# A nanobody against archaeal ThiS

The starting design is a nanobody (VHH) that lies across the strands and loops of ThiS, an archaeal thiamine biosynthesis protein.

Target: MRVLVGLVPERTEREVVLPDRATGLELLRVLGRAPDVHILTRGDTPVPLDTPLEDGERVRVISVVSGGLA

Starting design: QVQLQESGGGLVQAGSSLRLACAATGSVFGIIFMGWYRQAPGKQRGMVAIIDRSGYTLYADSVKGRFTISRDNAKNTVYLQMNSLKPEDTATYYCHALHRGDGSDDLDYEHYWGQGTQVTVSS

Modelled complex:
């Protein structure tokens, strides 16, 4: 399946190919992003990372840590 | 233009309870959801609990069944009730708000953070 992923704060969108019945955990793994510091949303609603994604849907991955500070 | 003020941290023994509060002021109507993150020394800041505008909640697995997030819409305040505290819960707890940005881009979000409140759980 394919999902459209909005990345924050990067403000970019990517199409990501995932296995059928993939969840947000698989999405974050493919993106190389740690689950503890990212929020997955559908619109304005946070989504549990173990929720199956749907083919063709749009989600956002929001980083909650600053990328500019060490 | 949001200020977050945490309160309720402290030093307690294992098995005790604490209740954290986070009051939001400023442009509060643009807040999409609020939550709590924690950071122990040498660890990355990690999600504890999130609550959205409708009252939908998410929890980290490590706190499910022990912590409860709630909100008081009249006071623009979120609470974290922490029960059955363990030494592993020792951290600085930060209030977080995700706010919709002013731009036309639907990826325009702003993060706001409190200054943090220390929770220390002794064995």
């Amino acid at each position: 399946m394919r999902v459209l992923v909005g990345l924050v704060p990067e403000r970019t969108e990517r199409e990501v190919v995932l296995p059928d019945r993939a969840t947000g955990l698989e999405l974050l793994r493919v993106l190389g992003r740690a689950p503890d510091v990212h929020i997955l949303t559908r619109g304005d609603t946070p989504v549990p990372l173990d929720t199956p994604l749907e083919d063709g849907e749009r989600v956002r991955v929001i980083s909650v840590v600053s990328g500019g500070l060490a | 233009q949001v200020q977050l003020q945490e309160s309720g941290g402290g030093l307690v023994q294992a098995g005790s309870s604490l209740r954290l509060a986070c009051a939001a002021t400023g442009s509060v109507f643009g807040i999409i959801f609020m939550g709590w993150y924690r950071q122990a020394p040498g660890k990355q800041r990690g999600m504890v609990a999130i609550i959205d505008r409708s009252g939908y909640t998410l929890y980290a697995d490590s706190v499910k069944g022990r912590f409860t997030i709630s909100r008081d819409n009249a006071k623009n305040t979120v609470y974290l009730q922490m029960n059955s505290l363990k030494p592993e819960d020792t951290a600085t707890y930060y209030c977080h708000a995700l706010h919709r940005g002013d731009g036309s881009d639907d990826l325009d979000y702003e993060h706001y953070w409190g200054q943090g409140t220390q929770v220390t759980v002794s064995s």

Residues are numbered sequentially along each chain, without an antibody numbering scheme. The binder's CDR1 and CDR2 cover the target around Ile39, Asp44 and Pro46. CDR3 reaches target Val8, Arg11, Arg58, Arg60 and Ile62, while framework residues Tyr37 and Trp113 meet target Val64.

All structures and changes in binding described here are computed by a model, and none is measured. Each trial makes substitutions in the incumbent, the best design up to that point, and is compared with it.

## CDR1 and CDR3

Trial 1. What does shortening a CDR1 side chain with I32V do?

Prediction: Computed affinity is about the same. Val32 rests against target Asp44 as isoleucine does, so the extra carbon seems dispensable. Elsewhere, binder Asp108 gains a salt bridge to target Arg11 without evident benefit. The starting design remains the incumbent.

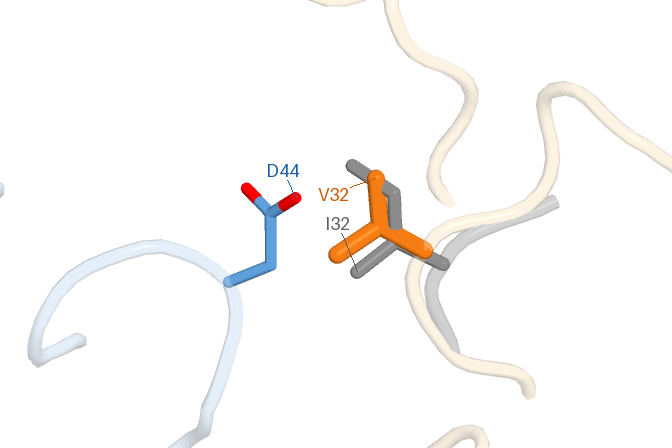
I32V beside target Asp44, with the old side chain gray, the new one orange and target residues blue. Only one of the repeated predictions is pictured each time, with dashes for its possible hydrogen bonds; the discussion ignores those that don't recur across predictions.

Trial 2. How does CDR3 respond to D106P?

Prediction: The calculation has no clear preference, and Asp106 stays. Aspartate forms salt bridges with target Arg58 and Arg60 and a backbone hydrogen bond to Arg60, whereas proline only grazes Arg60. These ion pairs may gain little over what the charges already get from water.

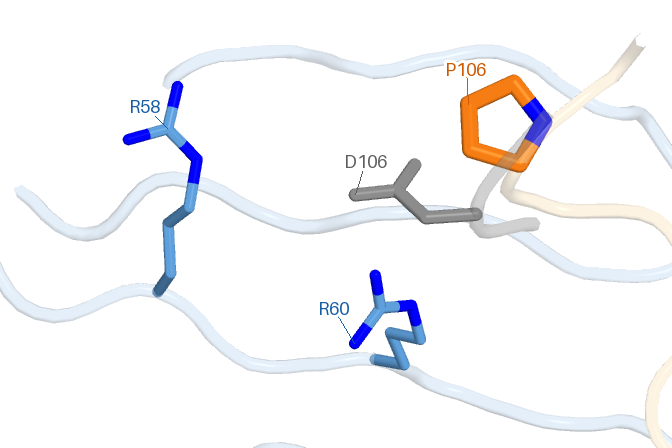
D106P with target Arg58 and Arg60.

Trial 3. What follows from H111Y, a larger ring near the end of CDR3?

Prediction: Predicted affinity is essentially unchanged. Like histidine, tyrosine hydrogen-bonds to the backbone of target Ser63 and touches Val64, and it also reaches Val8 and Ile62. The wider contact brings no clear gain, so the incumbent stands.

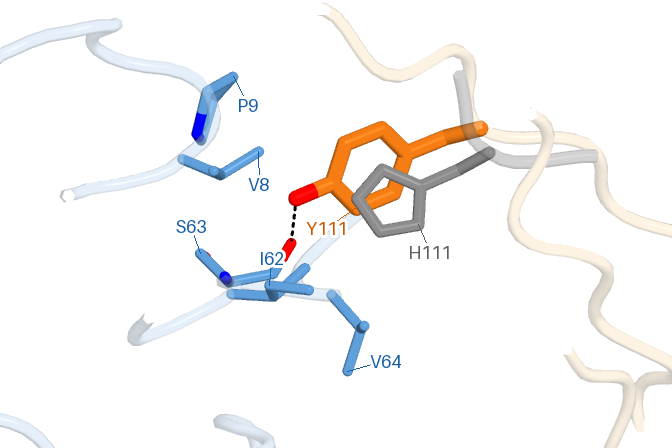
H111Y with target Val8, Pro9, Ile62, Ser63 and Val64.

Trial 4. Does exchanging charge for an aromatic ring in CDR3, D105Y, matter?

Prediction: It makes little difference to modelled binding and is not kept. Asp105 forms a salt bridge with target Arg11, while Tyr105 finds no lasting partner. That bridge appears to contribute little.

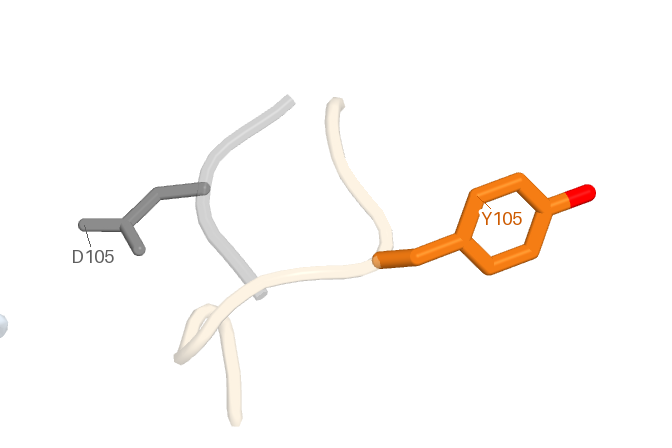
D105Y with the old binder laid onto the new pose, where no target residue is near enough to draw.

Trial 5. How does an acidic residue in CDR3, H111E, compare?

Prediction: The calculation rates it about level with the incumbent. Glutamate stays against target Val64 but hydrogen-bonds to the backbone of Gly67 in place of Ser63. One backbone partner may simply compensate for the other. His111 is retained.

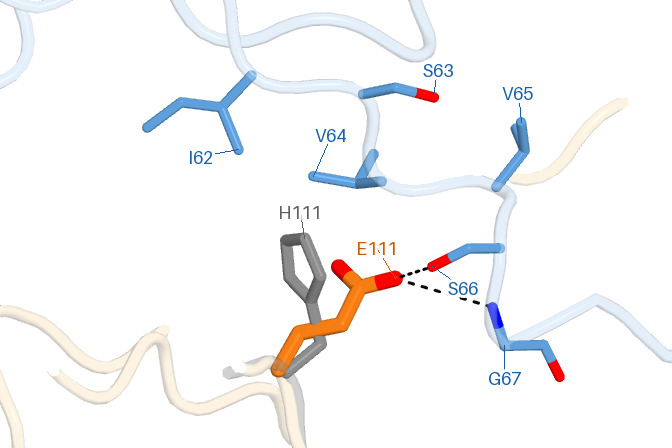
H111E beside the target stretch from Ile62 to Gly67.

Trial 6. What happens when F33L removes an aromatic ring from CDR1?

Prediction: Predicted affinity hardly moves, and Phe33 stays. Leucine keeps the contacts with target Ile39 and Pro46 but lets go of Thr41, and binder Ile50 loses touch with Ile39. This nonpolar patch apparently does not require a ring.

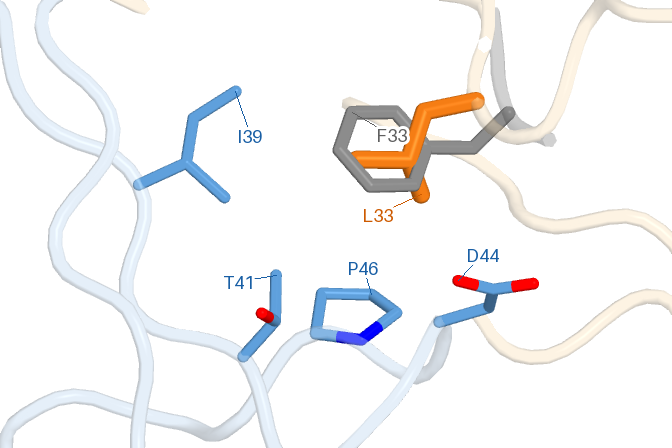
F33L with target Ile39, Thr41, Asp44 and Pro46.

## CDR2 and CDR3

Trial 7. What is the effect of neutralizing a CDR2 acid with D52N?

Prediction: The substitution is neutral in the calculation. Asparagine preserves aspartate's contact with target Pro46, and its amide, which can donate a hydrogen bond, adds one to the backbone of Asp44. That bond brings no clear advantage, and the incumbent is unchanged.

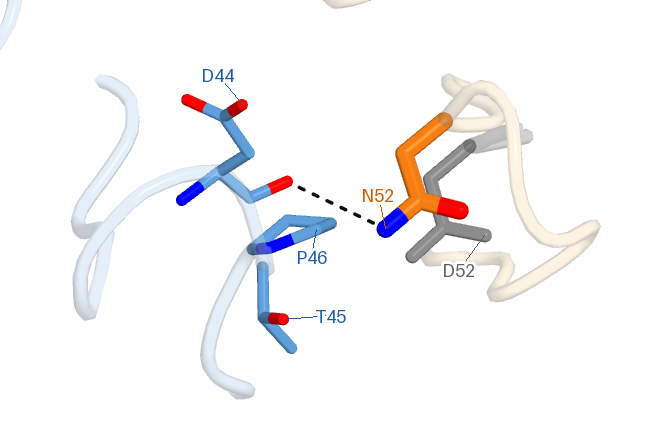
D52N with target Asp44, Thr45 and Pro46.

Trial 8. How does a positive charge in CDR3, Y109R, fare?

Prediction: Computed affinity stays roughly where it is. Tyrosine lies against target Val8 and Arg60 and hydrogen-bonds to the latter. Arginine trades these for a salt bridge with Asp44, while binder Arg45 and Tyr94 pick up target Leu69. Gains and losses may cancel, and Tyr109 stays.

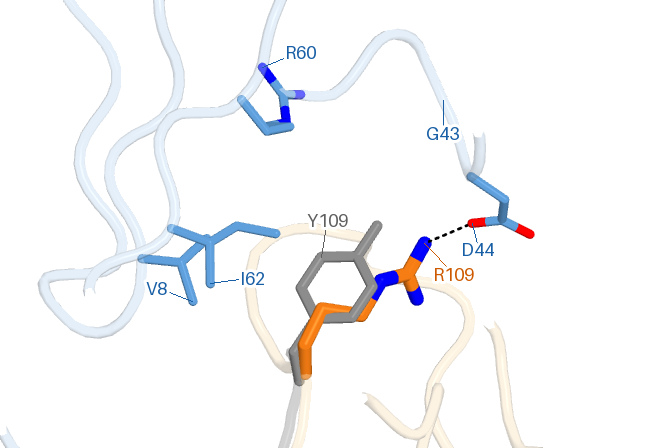
Y109R with target Val8, Gly43, Asp44, Arg60 and Ile62.

Trial 9. What does a small amide in CDR3, H111N, do?

Prediction: Predicted affinity is higher, and this design becomes the incumbent. Asparagine keeps histidine's hydrogen bond to the target Ser63 backbone and its contact with Val64. Binder His96 now reaches Val64 too, although Tyr109 loses its hydrogen bond to target Arg60. Since tyrosine and glutamate bring no gain here, a compact, neutral side chain may fit this stretch best.

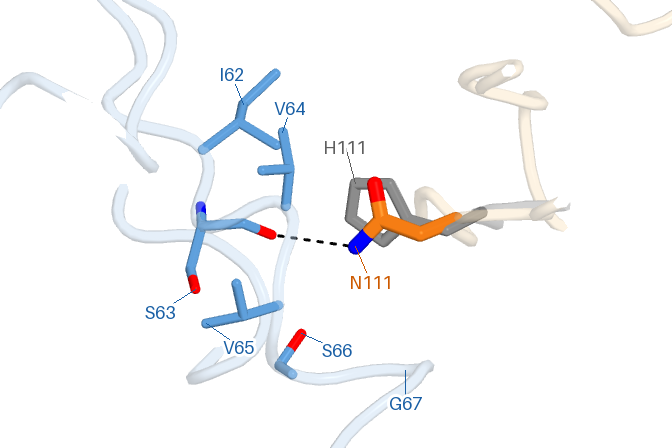
H111N beside the target stretch from Ile62 to Gly67.

## Across the CDR loops

Trial 10. How does F33I in CDR1 compare with the incumbent?

Prediction: Predicted affinity is much higher, and Ile33 is carried forward with Asn111. Isoleucine touches target Ile39 and Pro46 and gives up Thr41, while binder Tyr109 gains target Ile62. Leucine has the same partners in trial 6 with no benefit, so those contacts alone do not explain the gain. Isoleucine's branching close to the backbone may fit better, though Asn111 is also present this time.

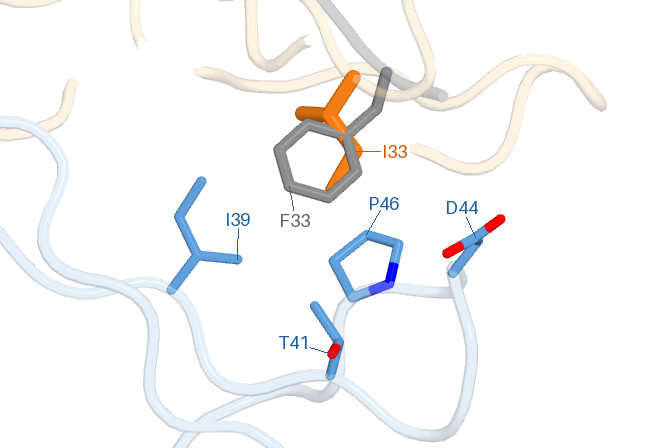
F33I with target Ile39, Thr41, Asp44 and Pro46.

Trial 11. What comes of combining L58F in CDR2 with L107F and D108Q in CDR3?

Prediction: The combination is disfavored by the calculation and is dropped. Leu58 meets target Pro46 and Pro48, but Phe58 only brushes Pro48. Phe107 keeps target Gly6, Arg11 and Thr12 while losing Val8 and Arg60. Gln108 cannot maintain aspartate's salt bridge to Arg11. Every site gives something up, so this trial cannot single out a cause.

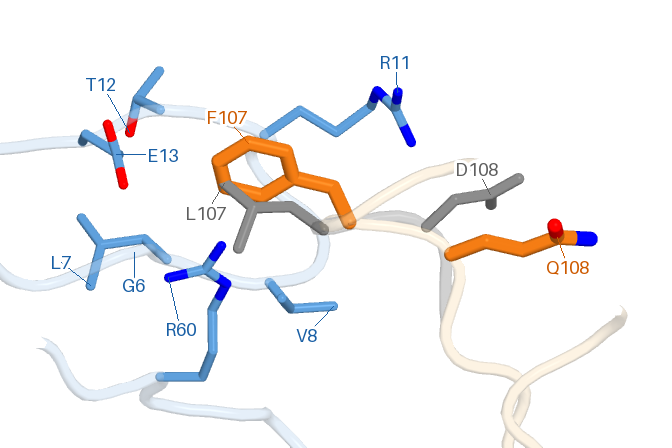
L107F and D108Q with target Gly6, Leu7, Val8, Arg11, Thr12, Glu13 and Arg60.

Trial 12. What about I32V in CDR1 together with S54R and L58V in CDR2?

Prediction: The calculation favors this set, and all three enter the incumbent. Val32 still touches target Asp44, Val58 still meets Pro46 and Pro48, and neither serine nor arginine at 54 holds a stable contact. Nearby, binder Ile50 regains target Ile39 and Tyr56 reaches Thr45. Smaller side chains may let CDR2 settle closer, but no substitution can be credited individually, and I32V alone is neutral in trial 1.

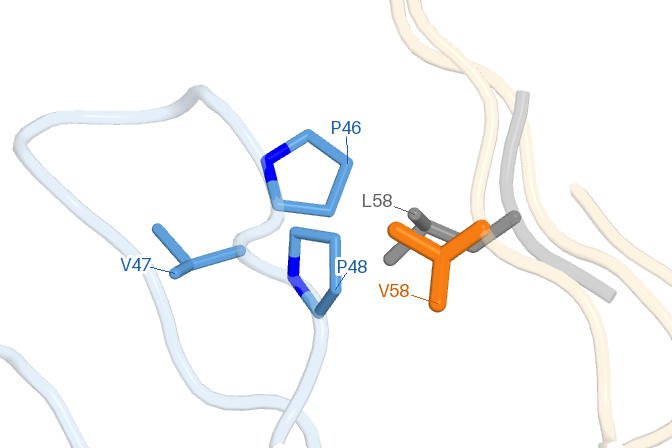
L58V with target Pro46, Val47 and Pro48.

## CDR3 and the target's strands

Trial 13. What does L107F in CDR3 do on its own?

Prediction: Predicted affinity is lower, so Leu107 stays. Phenylalanine retains target Gly6, Val8, Arg11 and Thr12 but loses Arg60. Binder Asp106 also loses its salt bridge to target Arg58, and Tyr109 its hydrogen bond to Arg60. The ring probably disturbs the surrounding loop, which may account for part of the result in trial 11.

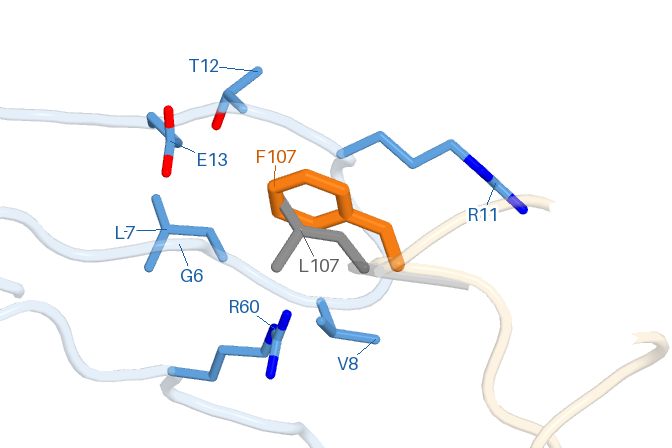
L107F with target Gly6, Leu7, Val8, Arg11, Thr12, Glu13 and Arg60.

Trial 14. How does Y109R fare in the present incumbent?

Prediction: Here it is disfavored by the calculation, and Tyr109 stays. Tyrosine now touches target Val8, Arg60 and Ile62 and hydrogen-bonds to Asp44 and Arg60. Arginine replaces this with a salt bridge to Asp44, while binder Arg100 loses its own, and it sits near the like charge of target Arg60. Tyrosine has more to lose than in trial 8, which may explain the different outcome.

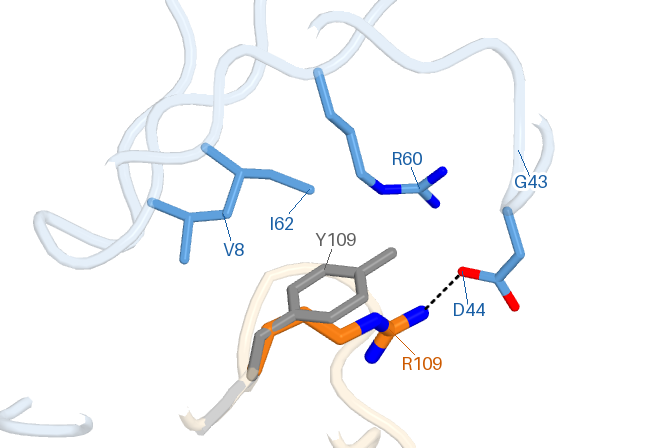
Y109R with target Val8, Gly43, Asp44, Arg60 and Ile62.

Trial 15. What results from L98I, D105S and N111K together in CDR3?

Prediction: Modelled affinity is lower, and none is kept. The side chain at 98 shifts from target Ile62 to Ile39, and Ser105 loses aspartate's faint contact with Arg11. Lys111 retains Ser63 and Val64 but exchanges asparagine's hydrogen bond with Ser66 for one to the Val65 backbone. Given trial 4, positions 98 and 111 are the likelier causes, though neither is isolated.

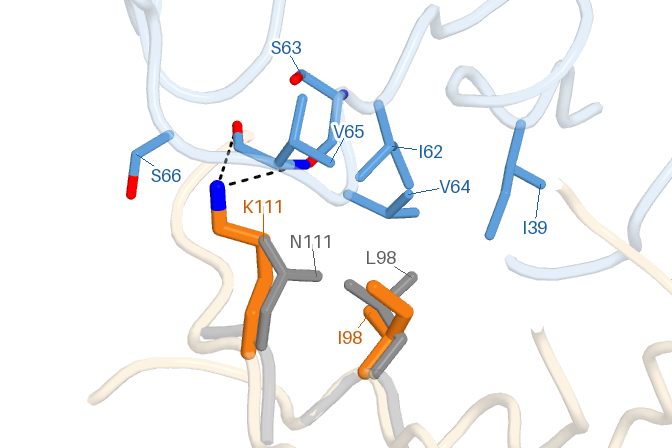
N111K and L98I with target Ile39 and the stretch from Ile62 to Ser66.

## CDR1 and the acidic stretch of CDR3

Trial 16. What does a positive charge in CDR1, V32R, contribute?

Prediction: There is no appreciable change in predicted affinity, and Val32 stays. Arginine keeps valine's contact with target Asp44 and adds a salt bridge. Asp44 already pairs with binder Arg100, so another positive partner may offer little.

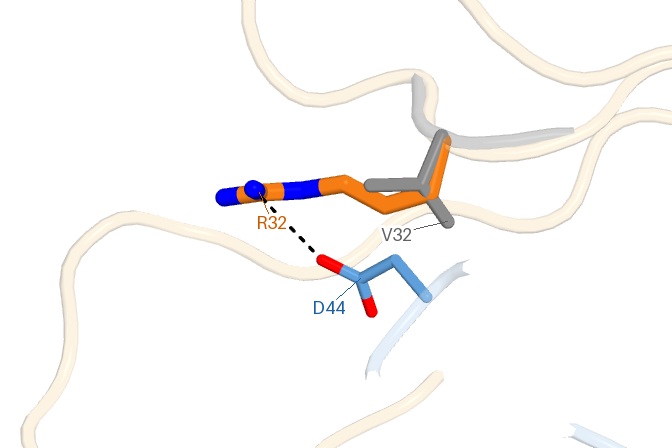
V32R beside target Asp44.

Trial 17. How does the polar substitution I33T in CDR1 compare?

Prediction: The calculation disfavors it, leaving Ile33 in place. Threonine keeps target Pro46 but no longer reaches Ile39. It branches like isoleucine yet is shorter and carries a hydroxyl, which suggests that this site needs nonpolar reach as well as shape.

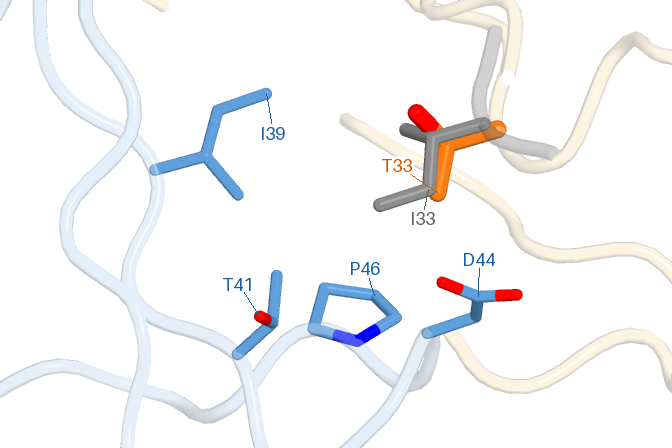
I33T with target Ile39, Thr41, Asp44 and Pro46.

Trial 18. What does D106P do to CDR3 in this incumbent?

Prediction: Computed affinity is again about the same, and Asp106 is retained. Proline gives up the salt bridges to target Arg58 and Arg60, leaving only a glancing contact with Arg60. As in trial 2, these bridges seem expendable.

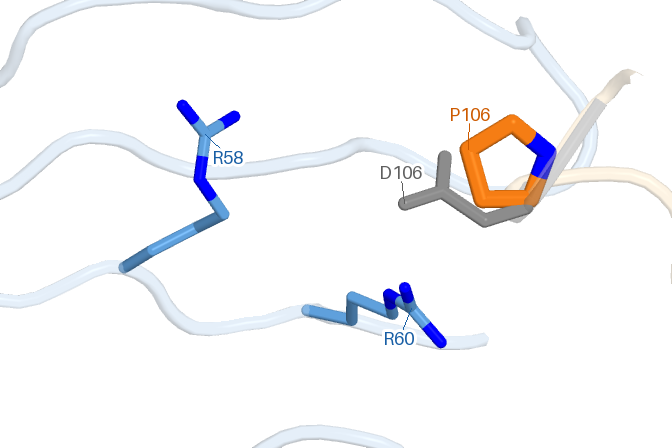
D106P with target Arg58 and Arg60.

## What this target wants

The best design comes from trial 12 and carries I32V, F33I, S54R, L58V and H111N. Its predicted affinity is much higher than that of the starting design, and the model is confident in its interface.

Final design: QVQLQESGGGLVQAGSSLRLACAATGSVFGIVIMGWYRQAPGKQRGMVAIIDRRGYTVYADSVKGRFTISRDNAKNTVYLQMNSLKPEDTATYYCHALHRGDGSDDLDYENYWGQGTQVTVSS

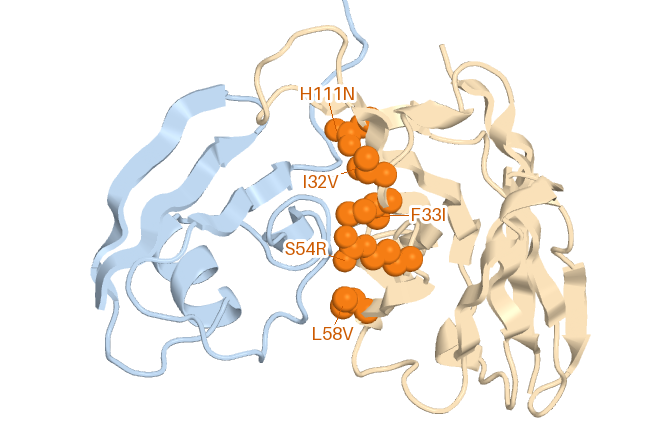
The whole final complex, with the target pale blue, the binder pale orange and side chains that differ from the start as orange spheres.

The predictions favor closely fitting nonpolar side chains over target Ile39, Pro46 and Pro48. Isoleucine at binder position 33 gives the largest gain, and valine at 58 belongs to a favored combination. In CDR3, they favor Leu107 against target Val8, Arg11 and Arg60, Tyr109 spanning Val8, Asp44, Arg60 and Ile62, and a compact, neutral Asn111 hydrogen-bonding to Ser63 and Ser66. Binder Leu98 covers target Ile62, and Tyr37, His96 and Trp113 surround Val64, although none of these is tested alone.

The calculation argues against threonine at binder position 33, phenylalanine at 107 and, once tyrosine is well engaged, arginine at 109. Adding a salt bridge at 32, or removing those at 105 or 106, changes little. On this surface, the predictions favor side-chain fit over extra bulk or extra ion pairs.